# Design review: a helical minibinder against a YodL-like protein

Target, a YodL-like protein from Tissierella praeacuta: MQFMKNEESLKNVRIWQLKADSDFSMRFISFDEFEKQFGQPDKNSDEVIYDGSLPTNNLDAIYEICNSNHPNSYKGHSLSMSDVVEMYDENGSEFHYVDRFGFKEIGFETQEQTQAFDMKM

Starting binder, 72 residues: NLFEEKFRIFDKIEEIVDKSTKEKLEKLIKIFLEFQEKLKGFDYKERSHEIEIIEMFISKAYRKLRKIKKKQ

The binder's third helix ran from a loop bearing target His70, His77 and Ser78 to an aromatic patch formed by target Phe24 and Phe28. Its first helix lay against target Tyr63, Asn67 and the stretch from Arg100 to Phe103. All structures and binding outcomes here were computed, and none was measured. Residues below belong to the binder unless marked as the target's.

## The aromatic patch

Trial 1, Ser59Ala, strengthened predicted binding and was kept. Serine had hydrogen-bonded to the backbone of target Phe24 and Arg27, whereas alanine nestled against both residues. A small nonpolar group probably suited this spot because it avoided the cost of stripping water from a hydroxyl.

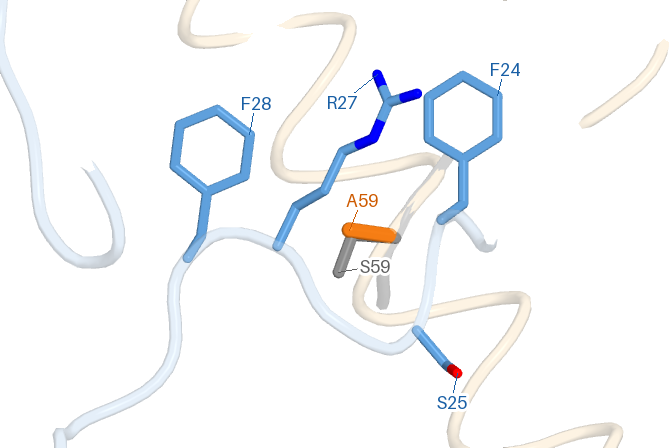
Ser59Ala beside target Phe24, Arg27 and Phe28, with the old side chain gray, the new one orange and target residues blue. These views use one predicted model apiece and draw its polar contacts as dashes; the discussion ignores those that don't recur across predictions.

Trial 2 combined Leu2Ser, Glu4Arg and Ala59Met, and predicted affinity was lower than for the best design so far. Leu2 had rested on target Tyr63, Glu64 and Asn67, while Glu4 only grazed target Phe101. The variant could not be placed reliably, so lost packing at position 2 and crowding at 59 were only possibilities.

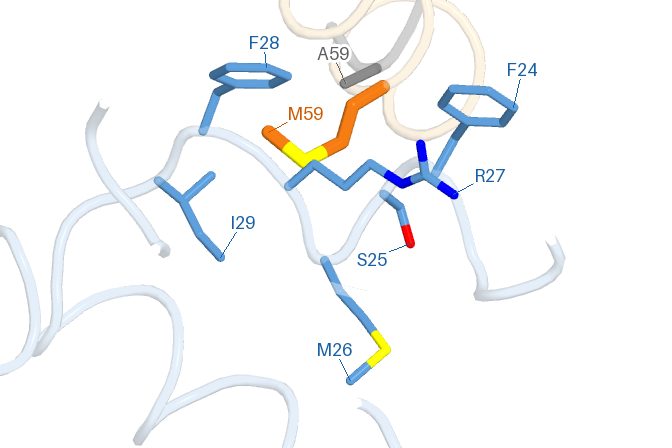
Ala59Met overlaid on the earlier pose, near target Phe24, Arg27 and Phe28.

Trial 3 paired Leu2Ile with Ala59Met and gave a large predicted loss. Again no dependable binding arrangement emerged. Methionine may have been too long for alanine's place against target Phe24 and Arg27, though the swap was not tested alone.

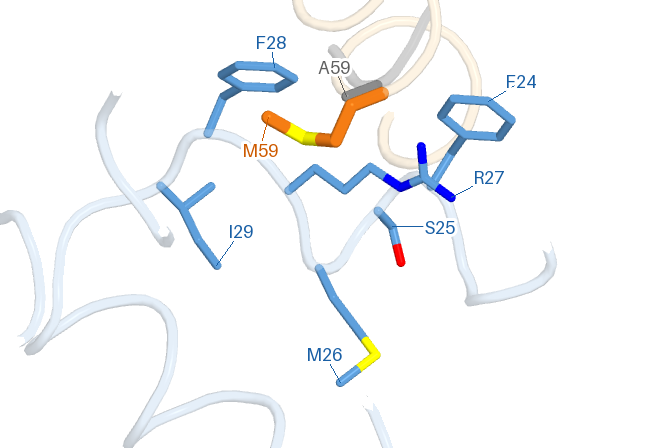
Ala59Met laid onto the earlier pose, with target Phe24 through Ile29.

## The histidine-bearing loop and its surroundings

In trial 4, Ser48Glu alone made predicted binding much weaker. Serine had fitted against target His70, His77 and Ser78 and hydrogen-bonded to the backbone of target Gly76. The variant had no trustworthy pose, suggesting that this version of the binder could not accommodate a longer, charged side chain there.

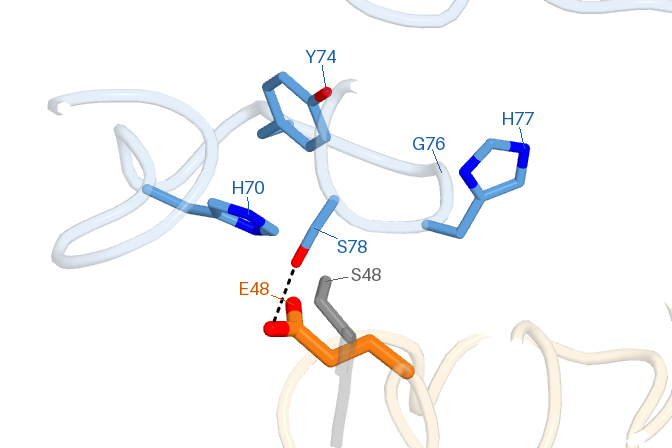
Ser48Glu beside target His70, Gly76, His77 and Ser78.

Leu2Ala and Glu52Arg, in trial 5, lowered predicted affinity sharply. Glu52 had touched target Phe28 and His77 and hydrogen-bonded to target Ser80. Arginine reversed the charge and added length, while alanine trimmed the packing surface at position 2. Either could explain why no reliable complex was found.

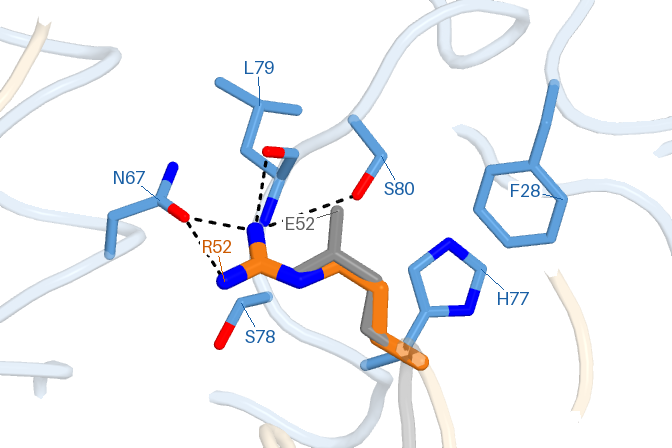
Glu52Arg near target Phe28, His77 and Ser80.

Trial 6 brought together Phe3Arg, Phe10His and Ser48Glu for a predicted loss. Phe3 had lain against target Tyr63 and Phe101 through Phe103, and Phe10 against target Met81. Polar replacements may have suited these surfaces poorly, but the new pose was uncertain, and Ser48Glu alone had cost more.

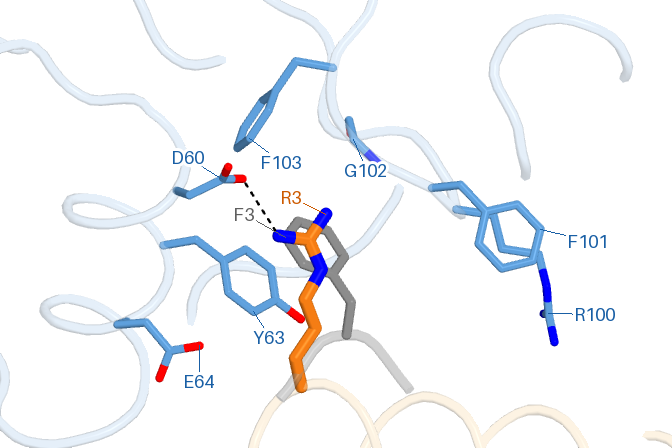
Phe3Arg beside target Tyr63, Phe101, Gly102 and Phe103.

With Lys6Ile, Lys45Thr and Ala59Met in trial 7, predicted binding was far weaker. Lys6 had donated hydrogen bonds to target Asn67 and the backbone of target Leu79, which an isoleucine side chain cannot do. Lys45 had reached target His70 and Asn72. Without a credible pose, the loss of these contacts could not be separated from possible crowding at 59. The best design so far still carried only Ser59Ala.

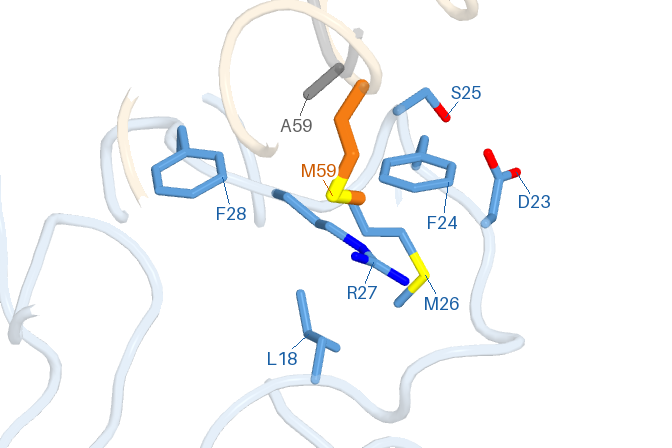
Ala59Met superimposed on the earlier pose, near target Asp23, Phe24 and Arg27.

## The target's Arg100 loop and contacts along the third helix

Trial 8 introduced Phe3Met, Phe7Arg and Arg66Lys, a predicted gain, and all three were carried forward. Met3 kept a nonpolar contact with target Tyr63 and Gly102. Arg7 lay along target Arg100 and Phe101 as phenylalanine had, adding a hydrogen bond to the backbone of that arginine despite their like charges. Lys66 preserved the salt bridge to target Asp23 and hydrogen-bonded to target Ser25. Elsewhere, Lys6 gained a hydrogen bond to target Ser80, and Ser48 to target His70. The added polar contacts may have helped, but no single swap could be credited.

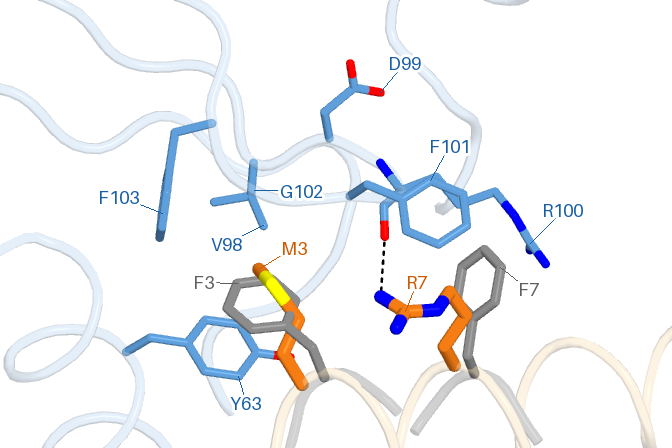
Phe3Met and Phe7Arg with target Tyr63, Arg100, Phe101 and Gly102.

Trial 9 paired Ser48Glu with Glu55Asp; predicted affinity was higher, and both joined the best design so far. Glu48 hydrogen-bonded to the side chain and backbone of target Ser78, giving up serine's contact with target His70. Glu55 had only leaned on target Phe28, but the shorter Asp55 also met target Phe24 and formed a salt bridge with target Arg27. Glu14 gained a salt bridge to target Arg100, while some packing elsewhere was lost. Given trial 4, glutamate at 48 apparently depended on its context, perhaps Asp55 or the swaps from trial 8.

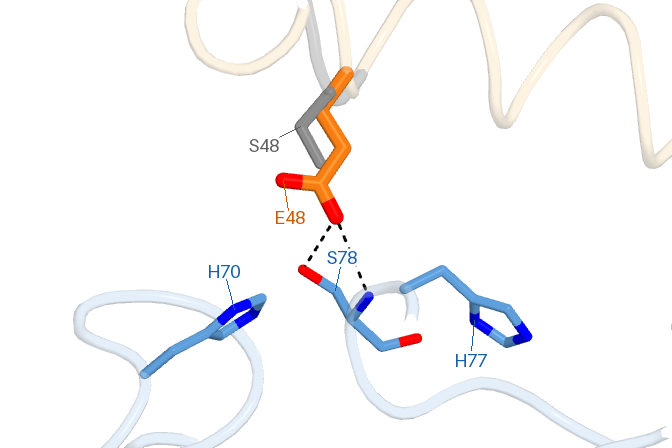
Ser48Glu near target His70, His77 and Ser78, with the old binder laid onto the new pose.

In trial 10, Glu14Leu, Met56Phe and Tyr62Ala produced a steep predicted loss. Leucine could not keep the salt bridge to target Arg100, phenylalanine added rigid bulk where Met56 met target Phe28, and alanine removed a ring that had rested on target Phe24. Any of these might have mattered, and the variant's placement was too uncertain to say which.

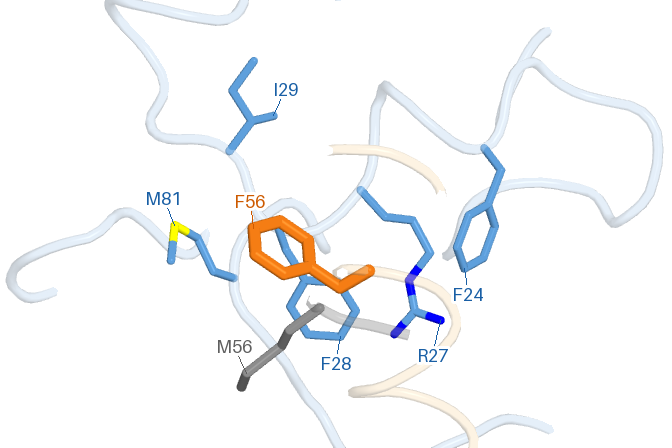
Met56Phe overlaid on the earlier pose, near target Phe24, Phe28 and Met81.

## Behind the contact face

Trial 11, Arg47Tyr, left predicted binding much weaker. Neither residue made a lasting contact with the target, yet the binder shifted, losing the hydrogen bond from Lys6 to target Tyr63 and the salt bridge from Asp55 to target Arg27. The contacts did not explain why it moved.

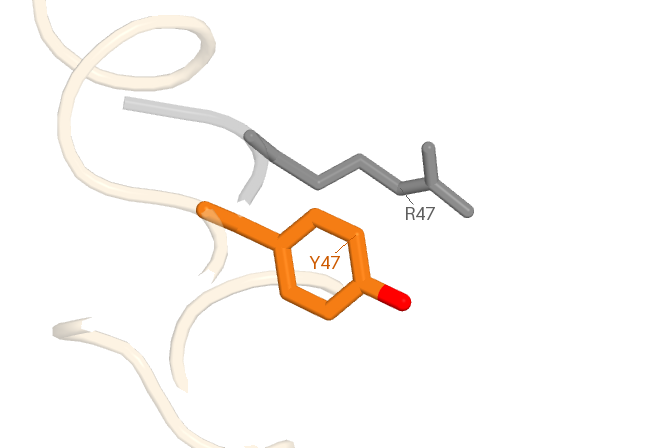
Arg47Tyr, with no target residue near enough to draw.

Lys38Tyr and Ile53Ala followed in trial 12, with far lower predicted affinity. Neither position steadily touched the target before or after. The binder shifted, losing the same interactions as in trial 11 plus the bond from Glu48 to the backbone of target Ser78. Altered packing among the binder's own helices was one possible cause.

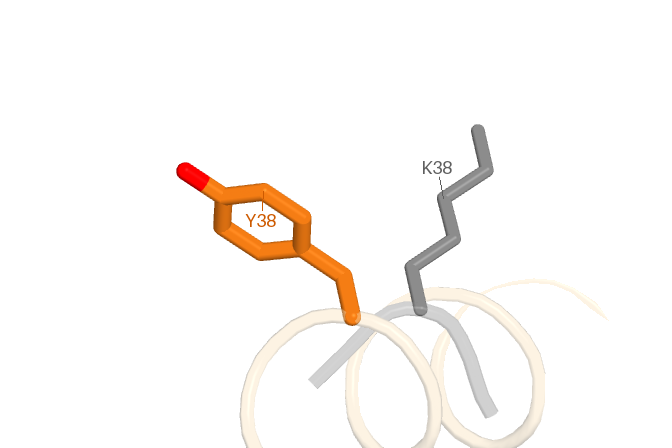
Lys38Tyr, with no target residue within drawing range.

## The edges near target Phe24, Asn67 and Arg100

Trial 13 tested Glu14Gln with Ile58Val, and the predicted loss was large. Val58 still touched target Phe24, but neutral Gln14 lost the salt bridge to target Arg100 and found no steady partner. Phe10 also left that arginine, and Lys6 lost its bond to target Tyr63. The missing charge seemed the likelier cause.

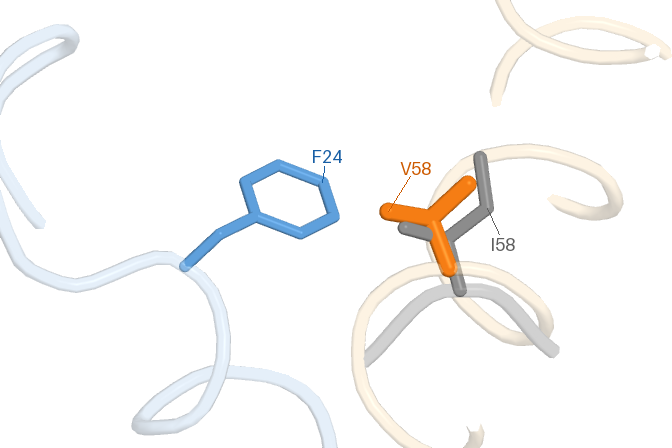
Ile58Val beside target Phe24.

Trial 14 combined Leu2Ile, Glu14Gln and Ile58Val, and predicted binding was again far weaker. Leu2 had been touching target Asn67, but the new contacts could not be established. Removing the acid opposite target Arg100 remained a plausible explanation.

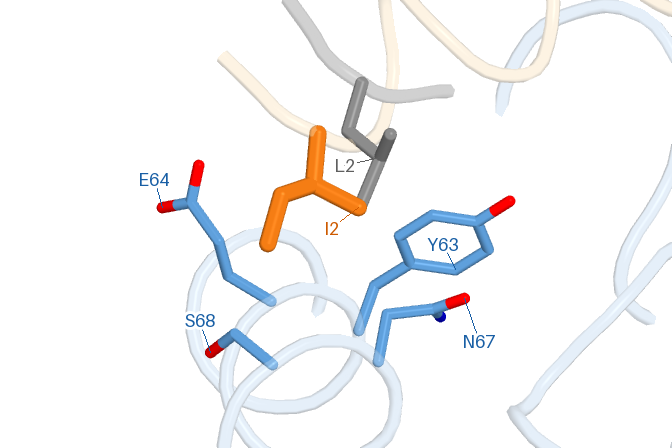
Leu2Ile near target Tyr63, Glu64, Asn67 and Ser68.

Leu2Ile and Lys71Gln, in trial 15, left predicted affinity about level and were not kept. Ile2 reached target Glu64 as well as Asn67, while Lys6 lost its bond to target Tyr63, so that bond alone was probably not decisive. Position 71 had no steady target contact with either side chain.

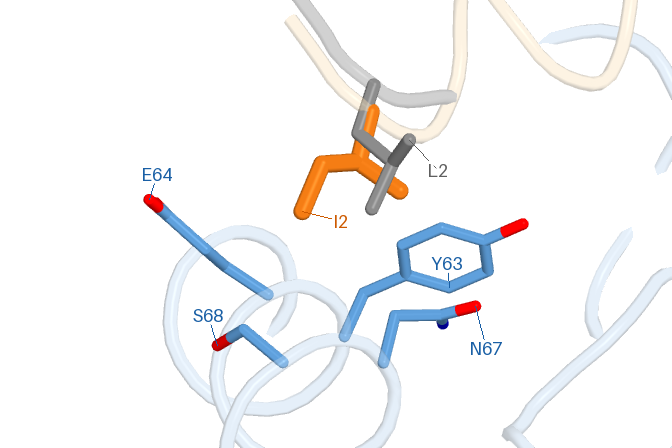
Leu2Ile beside target Tyr63, Glu64 and Asn67.

Trial 16 made the swaps Leu2Ile, Ile58Val and Tyr62Leu, with essentially no change in predicted binding, and none was adopted. Ile2 spread over target Tyr63, Glu64 and Asn67, Val58 stayed on target Phe24, and Leu62 only brushed the ring that tyrosine had rested on. Gains and losses may have cancelled. The tolerance of Val58 here also pointed to Glu14Gln as the problem in trials 13 and 14.

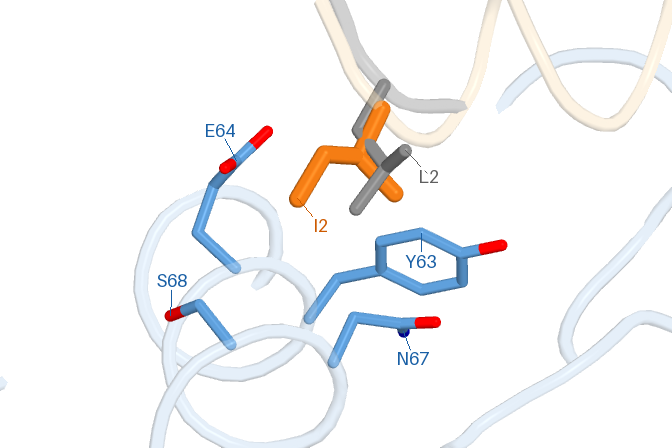
Leu2Ile with target Tyr63, Glu64, Asn67 and Ser68.

## The whole interface

The best design overall came from trial 9 and carried Phe3Met, Phe7Arg, Ser48Glu, Glu55Asp, Ser59Ala and Arg66Lys. Its predicted binding was far stronger than the starting binder's, and its interface was modelled with confidence.

Final binder: NLMEEKRRIFDKIEEIVDKSTKEKLEKLIKIFLEFQEKLKGFDYKEREHEIEIIDMFIAKAYRKLKKIKKKQ

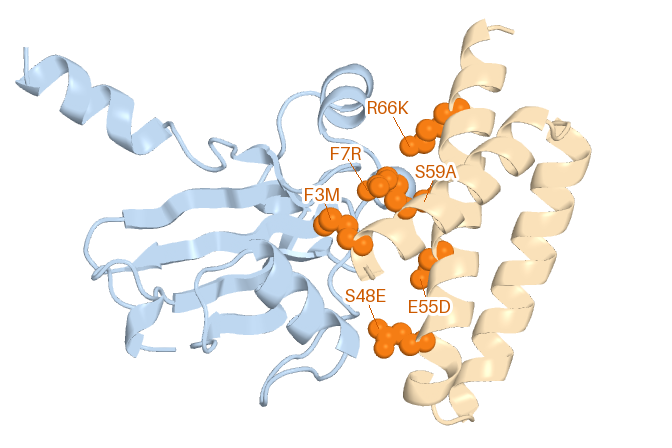
The final complex, with the target pale blue, the binder pale orange and side chains changed from the start as orange spheres.

The predictions favored a nonpolar surface over target Phe24 and Phe28, with a small alanine at 59 among the larger Met56, Ile58 and Tyr62. Met3 and Phe10 supplied further packing against target Tyr63 and Met81, respectively, and Arg7 lay along target Arg100 and Phe101. Complementary charges surrounded these contacts: Asp11 and Glu14 for target Arg100, Asp55 for target Arg27, and Lys66 for target Asp23. Glu48, Lys6 and Glu52 provided hydrogen bonds to target Ser78, Leu79 and Ser80, although Glu48 was favored only alongside Asp55 and the trial 8 swaps.

The predictions argued against methionine at 59, arginine at 52 and removing the charge at 14, though all were tested only with other swaps. They also favored leaving Lys38, Arg47 and Ile53 alone, since swaps away from the contact face could displace the whole binder.